Side-chain swaps in a minibinder against a Nocardioides polyketide cyclase

The binder covers a surface of the Nocardioides polyketide cyclase formed by a helical stretch and the loops and strands beside it. The helical part runs from leucines and small residues at one end to aspartates and arginines at the other, while the neighbouring segments present tryptophans, a proline and a serine. The binder has 84 residues and meets this surface mainly with its first two helices.

Target sequence: MVTFTVSVDFAQAPDAVFAYLGDPARRAAWQASLRTVELLTDGPTGVGTAWHDVTWPGVRPRMEITVFEPGVRWAERGTWHGLVVDLTLDFVANGAGTTVRATASTYAPGWRRPLGWGLGLLGPVAARDDLRRAARLLG

Starting binder sequence: DREEFAQIAIIVEVVVRRSDDPATKVEYAEAAMIAVKVMFPDDPEGQRDGRRHARRLLRILQAAGDPESRRLLATEESREILAE

The two are predicted to dock like this:
């Protein structure tokens, strides 16, 4: 298991930042790896909402919301060929704005452990870049 | 599975090409060069494939010509990868 934490500041209040980042339909706008999102569930967004993150080359991990606390905390689990990534976003008020703290843990079984270590090295860069893009788009 | 690595490598190349932040591109390339070493410690063919991926990222940095890339591109490791 490899765990990392990154933090990015947003100018907006926590509820506004959560409304943007916590909407699966908007993920492709701020996550550079994604071409689109394919929703797998119906109804209001919440714990158990699931989708595929569809990347540009076509890799399609299955994503599911595991924590949905508006303005406070978002968590999701992604799975792809036995690789698991748990991501938590904490929304911490910072003056009139918000610090988003992203904590990710990657799990890779057996023979795939080196791939999990590789993802753990690239993950902080990708997470920080994506969150900074989101902050720019929202601001 | 090296097929899964190849798919992830393509994603990283796309992300690096789409980034407008030169420092972020350098971070990706540095992370990829380290990742090759930890992912394939006893697999020479896997190391070769990983170095090929790193070479593609370094070529993206070269083509962009940003000052932030100069230190990484000047390293002996980068030159060796680019020469392969």
């Amino acid at each position: 298991m490899v765990t990392f934490t990154v933090s990015v500041d947003f100018a907006q209040a926590p509820d506004a930042v959560f409304a943007y980042l916590g909407d699966p339909a908007r993920r492709a706008a701020w996550q550079a790896s994604l071409r689109t999102v394919e929703l797998l569930t119906d109804g209001p967004t919440g714990v158990g909402t699931a989708w595929h993150d569809v990347t540009w080359p076509g890799v399609r991990p299955r994503m599911e919301i595991t924590v949905f606390e508006p303005g406070v905390r978002w968590a999701e689990r992604g799975t792809w060929h036995g690789l698991v990534v748990d991501l938590t976003l904490d929304f911490v008020a910072n003056g009139a704005g918000t610090t988003v703290r992203a904590t990710a843990s990657t799990y890779a079984p057996g023979w795939r452990r080196p791939l999990g270590w590789g993802l753990g090295l690239l993950g902080p860069v990708a997470a920080r870049d994506d969150l900074r893009r989101a902050a720019r788009l929202l601001g | 599975d090296r097929e899964e690595f190849a798919q992830i490598a393509i994603i990283v190349e796309v992300v690096v090409r789409r980034s407008d932040d030169p420092a972020t591109k350098v971070e990706y390339a540095e992370a990829a060069m380290i990742a090759v070493k930890v992912m394939f410690p006893d697999d020479p063919e896997g190391q070769r494939d990983g170095r090929r991926h790193a070479r593609r990222l370094l070529r993206i940095l070269q083509a962009a010509g940003d000052p932030e890339s100069r230190r990484l591109l000047a390293t002996e490791e980068s030159r060796e990868i680019l020469a392969e």

All structures and binding outcomes here are computed predictions, and none comes from an experiment. Each trial makes one or more swaps in the parent, the best design so far, and is compared with it.

Trial 1 makes Ala31→Leu in the binder's second helix, with a large predicted loss. In the parent, the alanine methyl group rests against target Leu122. The variant has no reliable bound pose, so its contacts cannot be read, but leucine may be too bulky where the two helices meet.

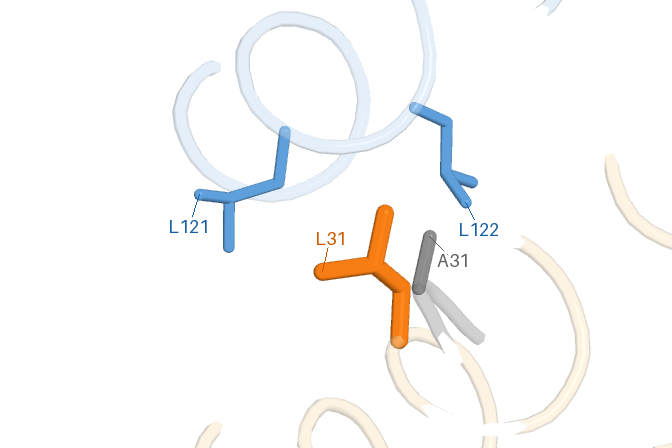
Ala31→Leu near target Leu121 and Leu122, with the old side chain in gray, the new one in orange and target residues in blue. The close-ups each come from a single predicted structure, whose polar contacts are dashed; the text goes by what most predictions agree on, which may be fewer bonds.

Trial 2, Ala31→Phe at the same position, ranks far lower than the parent. Again the binder cannot be placed with confidence. Both a branched chain and an aromatic ring do poorly opposite target Leu122, which suggests that space matters more here than added hydrophobicity.

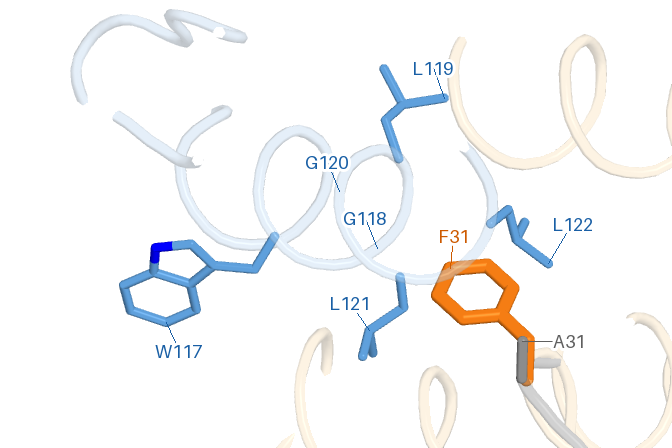
Ala31→Phe laid onto the parent's pose, beside target residues Trp117 to Leu122.

In trial 3, Thr24→Val in the second helix sends computed binding sharply down. Threonine lies against target Asp129, and the variant's pose is uncertain. Valine has nearly the same shape but a methyl in place of the hydroxyl, so the likely cost is lost polarity beside a carboxylate.

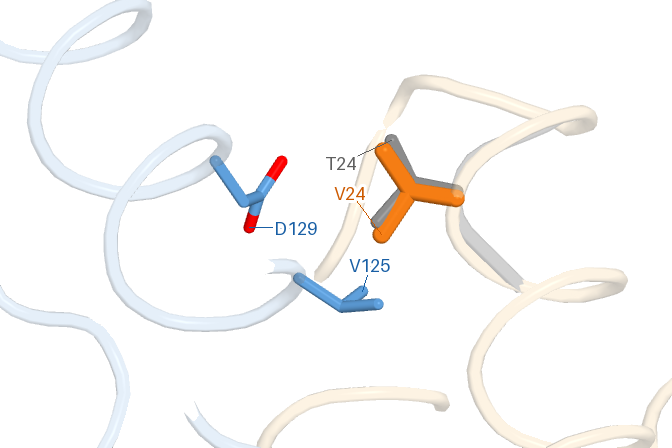
Thr24→Val with target Val125 and Asp129.

Trial 4 puts Gln7→Gly in the first helix, and predicted binding is greatly reduced. Glutamine leans on target Val59, whereas the variant yields no dependable pose. Glycine removes the side chain and also tends to loosen helices, and either effect could be responsible.

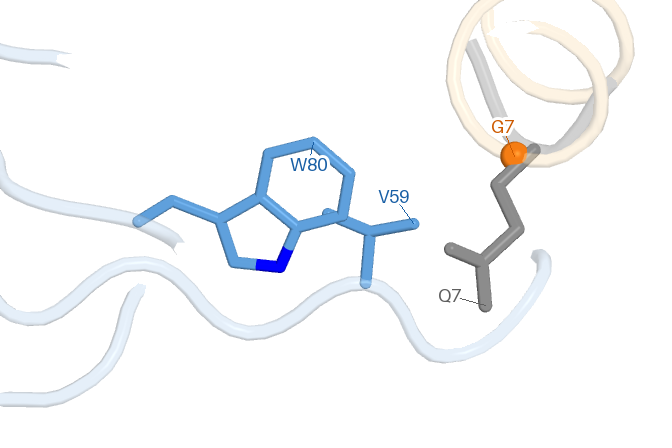
Gln7→Gly with target Val59 and Trp80.

Trial 5, Glu27→Trp in the second helix, is predicted to destabilize the complex severely. The glutamate touches target Val125 and forms a salt bridge with target Arg128. No trustworthy pose emerges for the variant, but tryptophan cannot keep that charge pair and may also be too large.

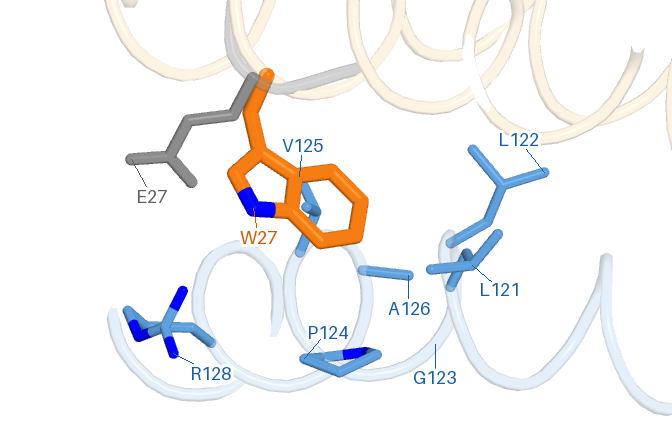
Glu27→Trp laid onto the parent's pose, with target residues including Pro124, Val125 and Arg128.

Trial 6 combines Ala35→Val and Met39→Leu in the second helix, and ranks lower. Binder Ala35 only grazes target Gly118 and Leu121, while Met39 lies across target Pro114, Leu115 and Gly118. Branched side chains may fit poorly so near the target's backbone, but the new pose is unclear and neither swap can be blamed alone.

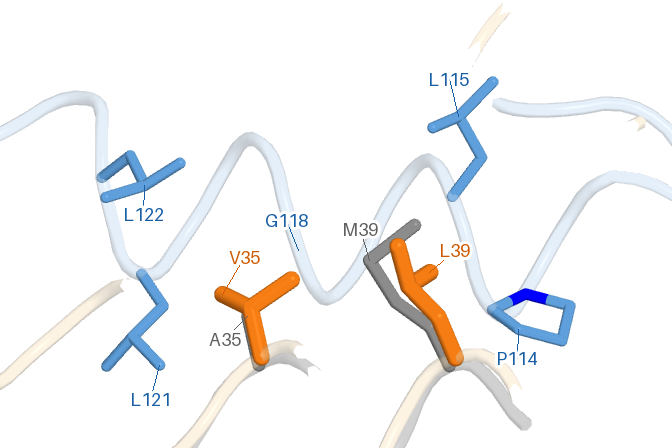
Ala35→Val and Met39→Leu with target Pro114, Leu115, Gly118, Leu121 and Leu122.

Trial 7 makes Asp1→Val at the binder's N-terminus and brings a predicted gain. Aspartate touches target Trp111, and valine keeps that contact while adding target Leu115. A nonpolar side chain probably suits these neighbours better than a charge does. Elsewhere, binder Glu4 loses its salt bridge to target Arg112 but reaches Leu115, and binder Ile11 meets target Ser33. This variant becomes the parent.

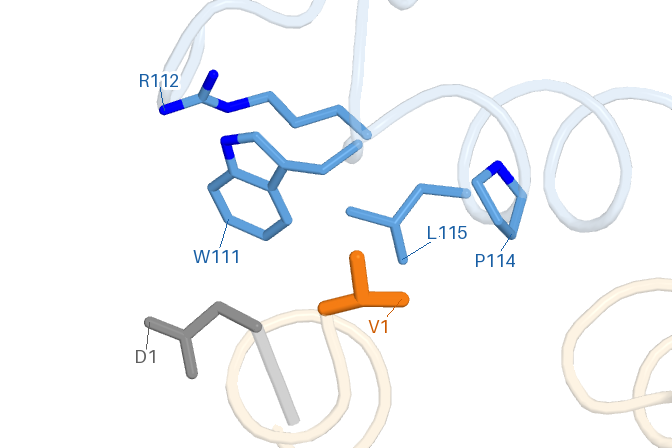
Asp1→Val with target Trp111, Arg112, Pro114 and Leu115.

With Ile11→Ala in the first helix, trial 8, computed binding goes down. Isoleucine spans target Ser33, Thr55, Pro57 and Val59, whereas alanine reaches only Pro57. Binder Ala31 also comes away from target Leu122. The larger side chain seems to fill space that a methyl group leaves empty.

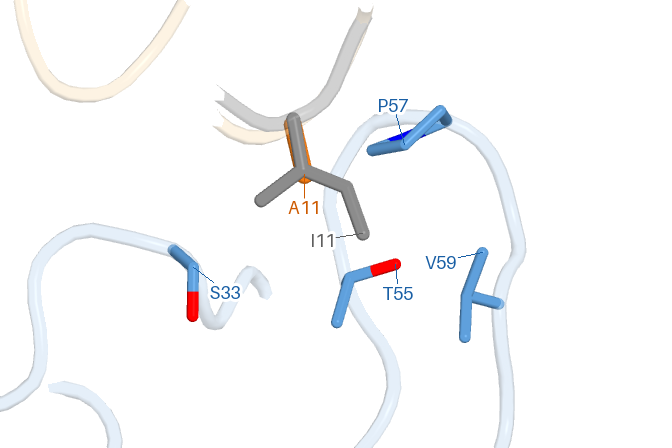
Ile11→Ala with target Ser33, Thr55, Pro57 and Val59.

Trial 9, Ala32→Leu in the binder's second helix, is predicted to stabilize the complex greatly. Alanine hardly reaches target Leu122, but leucine settles against it, and binder Val12 now touches it too. The gain plausibly comes from burying this target leucine between both binder helices. Adjacent helical residues point about 100 degrees apart, which may explain why the same swap fares so differently at position 31. Leu32 joins Val1 in the parent.

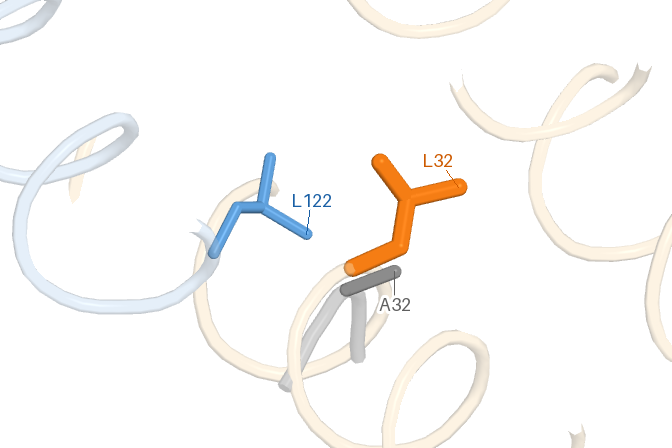
Binder Ala32→Leu with target Leu122.

Trial 10 pairs Ile8→Arg with Val15→Asn in the first helix, for a predicted loss. Isoleucine contacts target Trp80 and Leu119, and arginine keeps Leu119 but exchanges Trp80 for Leu122. Asparagine replaces valine's packing against target Ala32 and Ser33 with a hydrogen bond to the Ser33 backbone. A charge among leucines is a likely cost, despite new polar contacts from binder Glu4 and Arg18, but the two swaps are not tested separately.

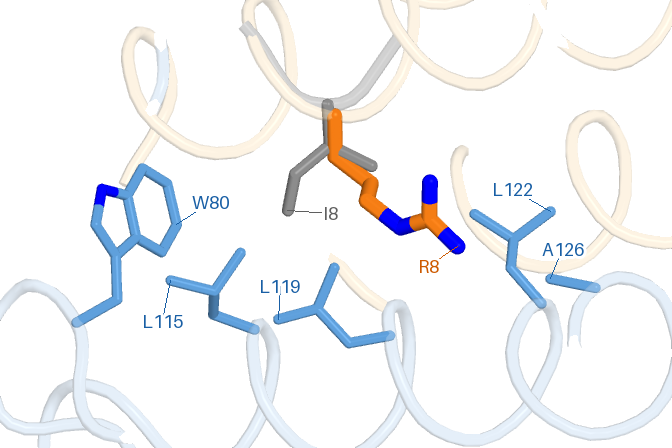
Ile8→Arg with target Trp80, Leu115, Leu119, Leu122 and Ala126.

In trial 11, Val12→Trp in the first helix ranks far lower. Both residues touch target Leu122, but with tryptophan, binder Ile8 leaves target Leu119 and binder Ala31 leaves Leu122. The big ring probably displaces its neighbours, and new contacts, including a hydrogen bond from binder Tyr28 to target Asp129, do not appear to compensate.

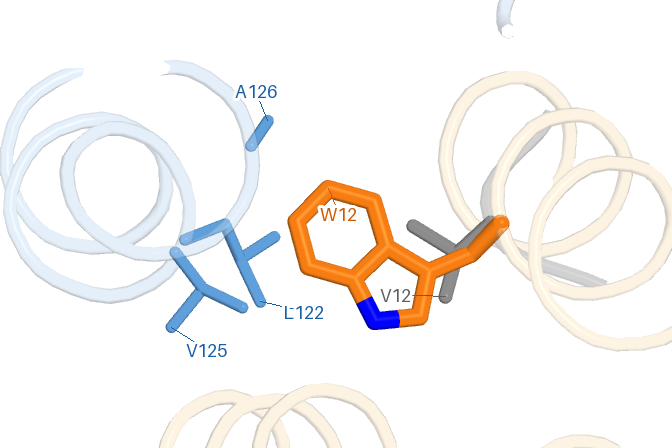
Val12→Trp with target Leu122, Val125 and Ala126.

Trial 12 makes Met39→Glu in the second helix, and predicted binding is reduced. Glutamate keeps methionine's contacts with target Pro114, Leu115 and Gly118 and adds a hydrogen bond to the Gly118 backbone, although binder Val1 loses Leu115. These contacts alone do not explain the loss. Stripping water from a carboxylate on a nonpolar patch may cost more than the hydrogen bond returns.

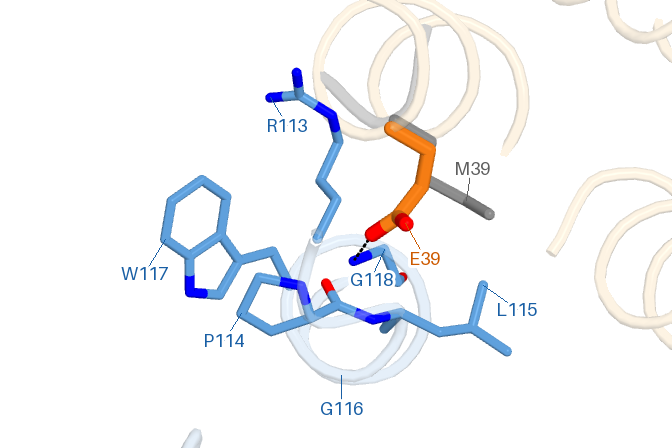
Met39→Glu with target residues Arg113 to Gly118.

Trial 13, Phe5→Ser in the first helix, leaves predicted binding essentially unchanged. Either side chain merely brushes target Leu115, so the position appears peripheral. Binder Leu32 loses its contact with target Leu122 without an evident penalty, a caution against reading too much into one modelled contact. The parent keeps Phe5.

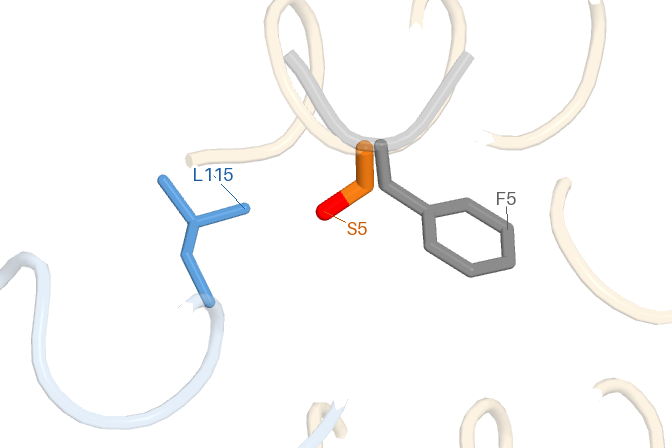
Phe5→Ser with target Leu115.

In trial 14, Tyr28→Val in the second helix gives a large predicted loss. Tyrosine covers target Val125 and Ala126, while valine reaches only Val125. Binder Val15 also parts from target Ala32 and Ser33, and binder Glu4 loses its hydrogen bond to target His81. Although binder Arg18 and Ser19 gain hydrogen bonds, the ring seems important for seating both helices.

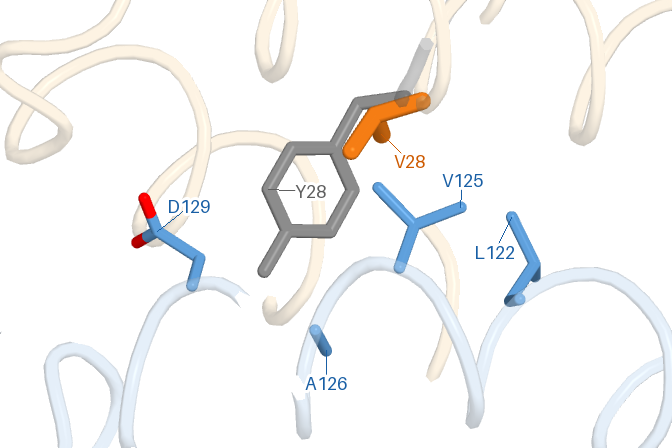
Tyr28→Val with target Leu122, Val125, Ala126 and Asp129.

Trial 15 places Arg18→Trp late in the first helix, and computed binding goes down. Arginine lies against target Trp56, a pairing often favorable for a cation and an aromatic ring. The new tryptophan finds no lasting partner on the target, which probably accounts for the loss.

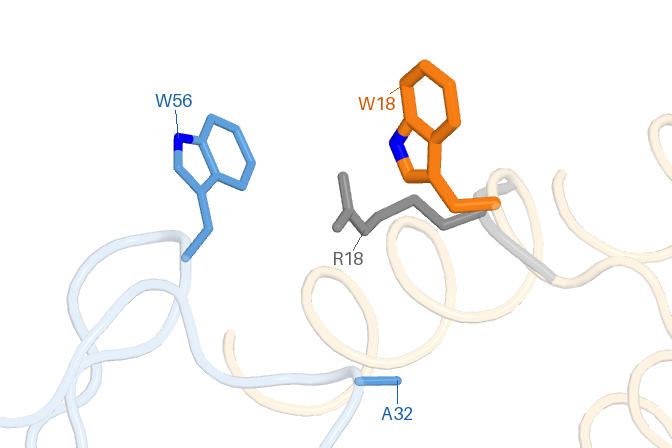
Arg18→Trp with target Ala32 and Trp56.

Trial 16 combines Glu4→Leu and Val15→Lys in the first helix, and predicted binding is improved. Leucine gives up glutamate's hydrogen bond to target His81, but still touches target Trp80, His81 and Leu115 and adds Trp111. Where valine meets target Ala32 and Ser33, lysine runs along Ser33 and Ala126, hydrogen-bonds to Ser33 and forms a salt bridge with target Asp130.

Hydrogen bonds also appear between binder Tyr28 and target Asp129, and between the backbone of binder Arg18 and target Arg133, while binder Asp21 no longer sits near the like charge of Asp129. Each swap looks suited to its surroundings, but neither can take the credit alone. Both pass into the parent.

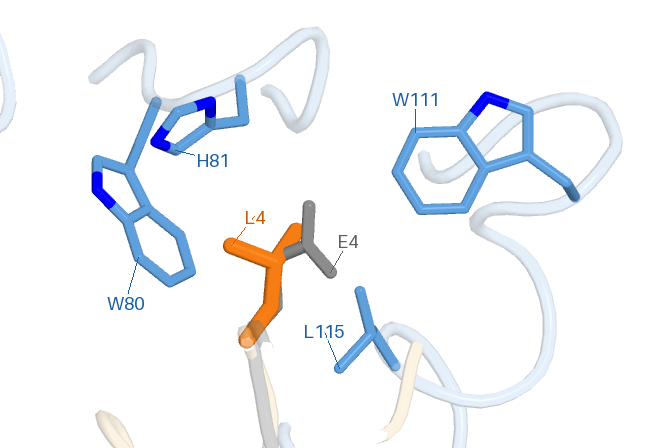
Glu4→Leu with target Trp80, His81, Trp111 and Leu115.

Trial 17, Phe5→Val with Lys15→Phe in the first helix, ranks about level with the parent. Position 5 still only skims target Leu115. At position 15, phenylalanine forfeits lysine's hydrogen bond and salt bridge but covers target Ala32, Ser33 and Ala126. Nonpolar packing may offset the lost polar contacts, though the paired swap leaves this uncertain. The parent is retained.

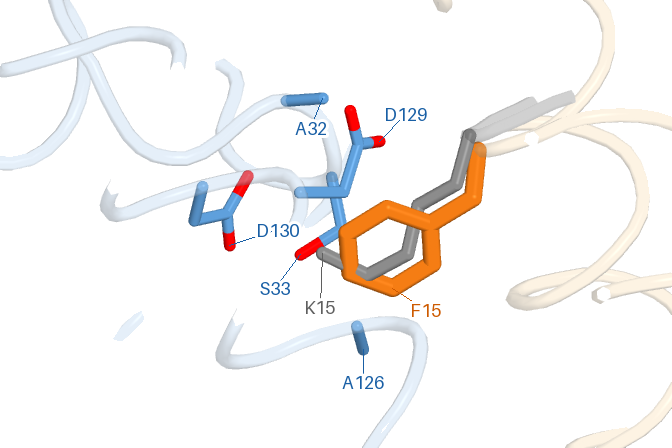
Lys15→Phe with target Ala32, Ser33, Ala126, Asp129 and Asp130.

Trial 18 makes Val14→Leu in the first helix, with no appreciable change in computed binding. Valine scarcely meets target Ala32, Ser33 and Trp56, while the longer leucine rests on Ser33 and Trp56. The added contact brings no predicted gain, for reasons the structure does not reveal, and the swap is not kept.

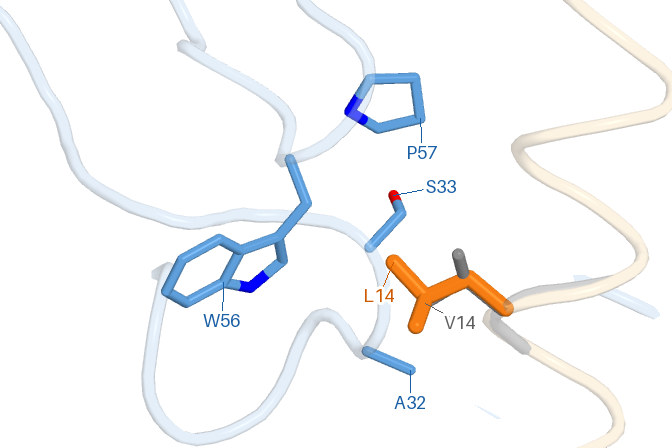
Val14→Leu with target Ala32, Ser33, Trp56 and Pro57.

The best design overall is the variant from trial 16. It carries Asp1→Val, Glu4→Leu, Val15→Lys and Ala32→Leu, ranks far higher than the start, and has a confidently predicted interface.

Final binder sequence: VRELFAQIAIIVEVKVRRSDDPATKVEYAEALMIAVKVMFPDDPEGQRDGRRHARRLLRILQAAGDPESRRLLATEESREILAE

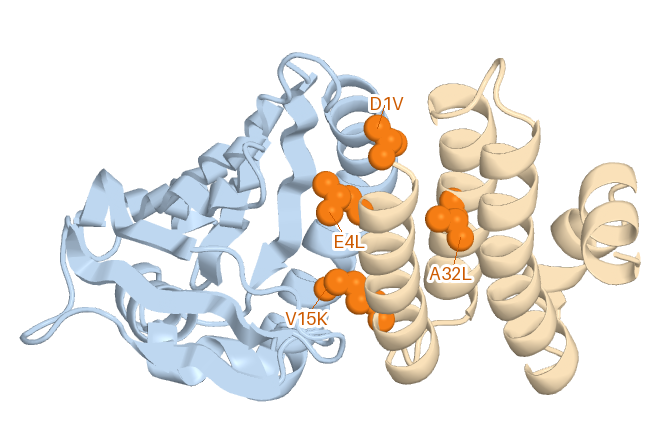
The whole final complex, with the target in pale blue, the binder in pale orange and the side chains that differ from the start as orange spheres.

Against this target, the predictions favor nonpolar side chains over the patch rich in leucine and tryptophan. Binder Val1 and Leu4 cover target Trp111 and Leu115, Ile8 meets target Trp80 and Leu119, and Met39 lies over target Pro114 and Gly118. Binder position 11 needs enough bulk to reach both target Pro57 and Val59. Around target Leu122, size appears decisive, with leucine favored at binder position 32, valine at 12 and alanine at 31.

Toward the charged end of the surface, the predictions favor polar partners: binder Glu27 for target Arg128, and binder Thr24 and the large ring of Tyr28 for target Asp129. Binder Lys15 pairs with target Asp130, although a variant with phenylalanine there ranks similarly, and arginine is preferred to tryptophan at position 18. Binder positions 5 and 14 tolerate the swaps tried. The changes to avoid, as computed, are extra bulk at 12 or 31, shorter side chains at 7, 11 or 28, nonpolar replacements at 24 or 27, and a charge at 39 or, less certainly, at 8.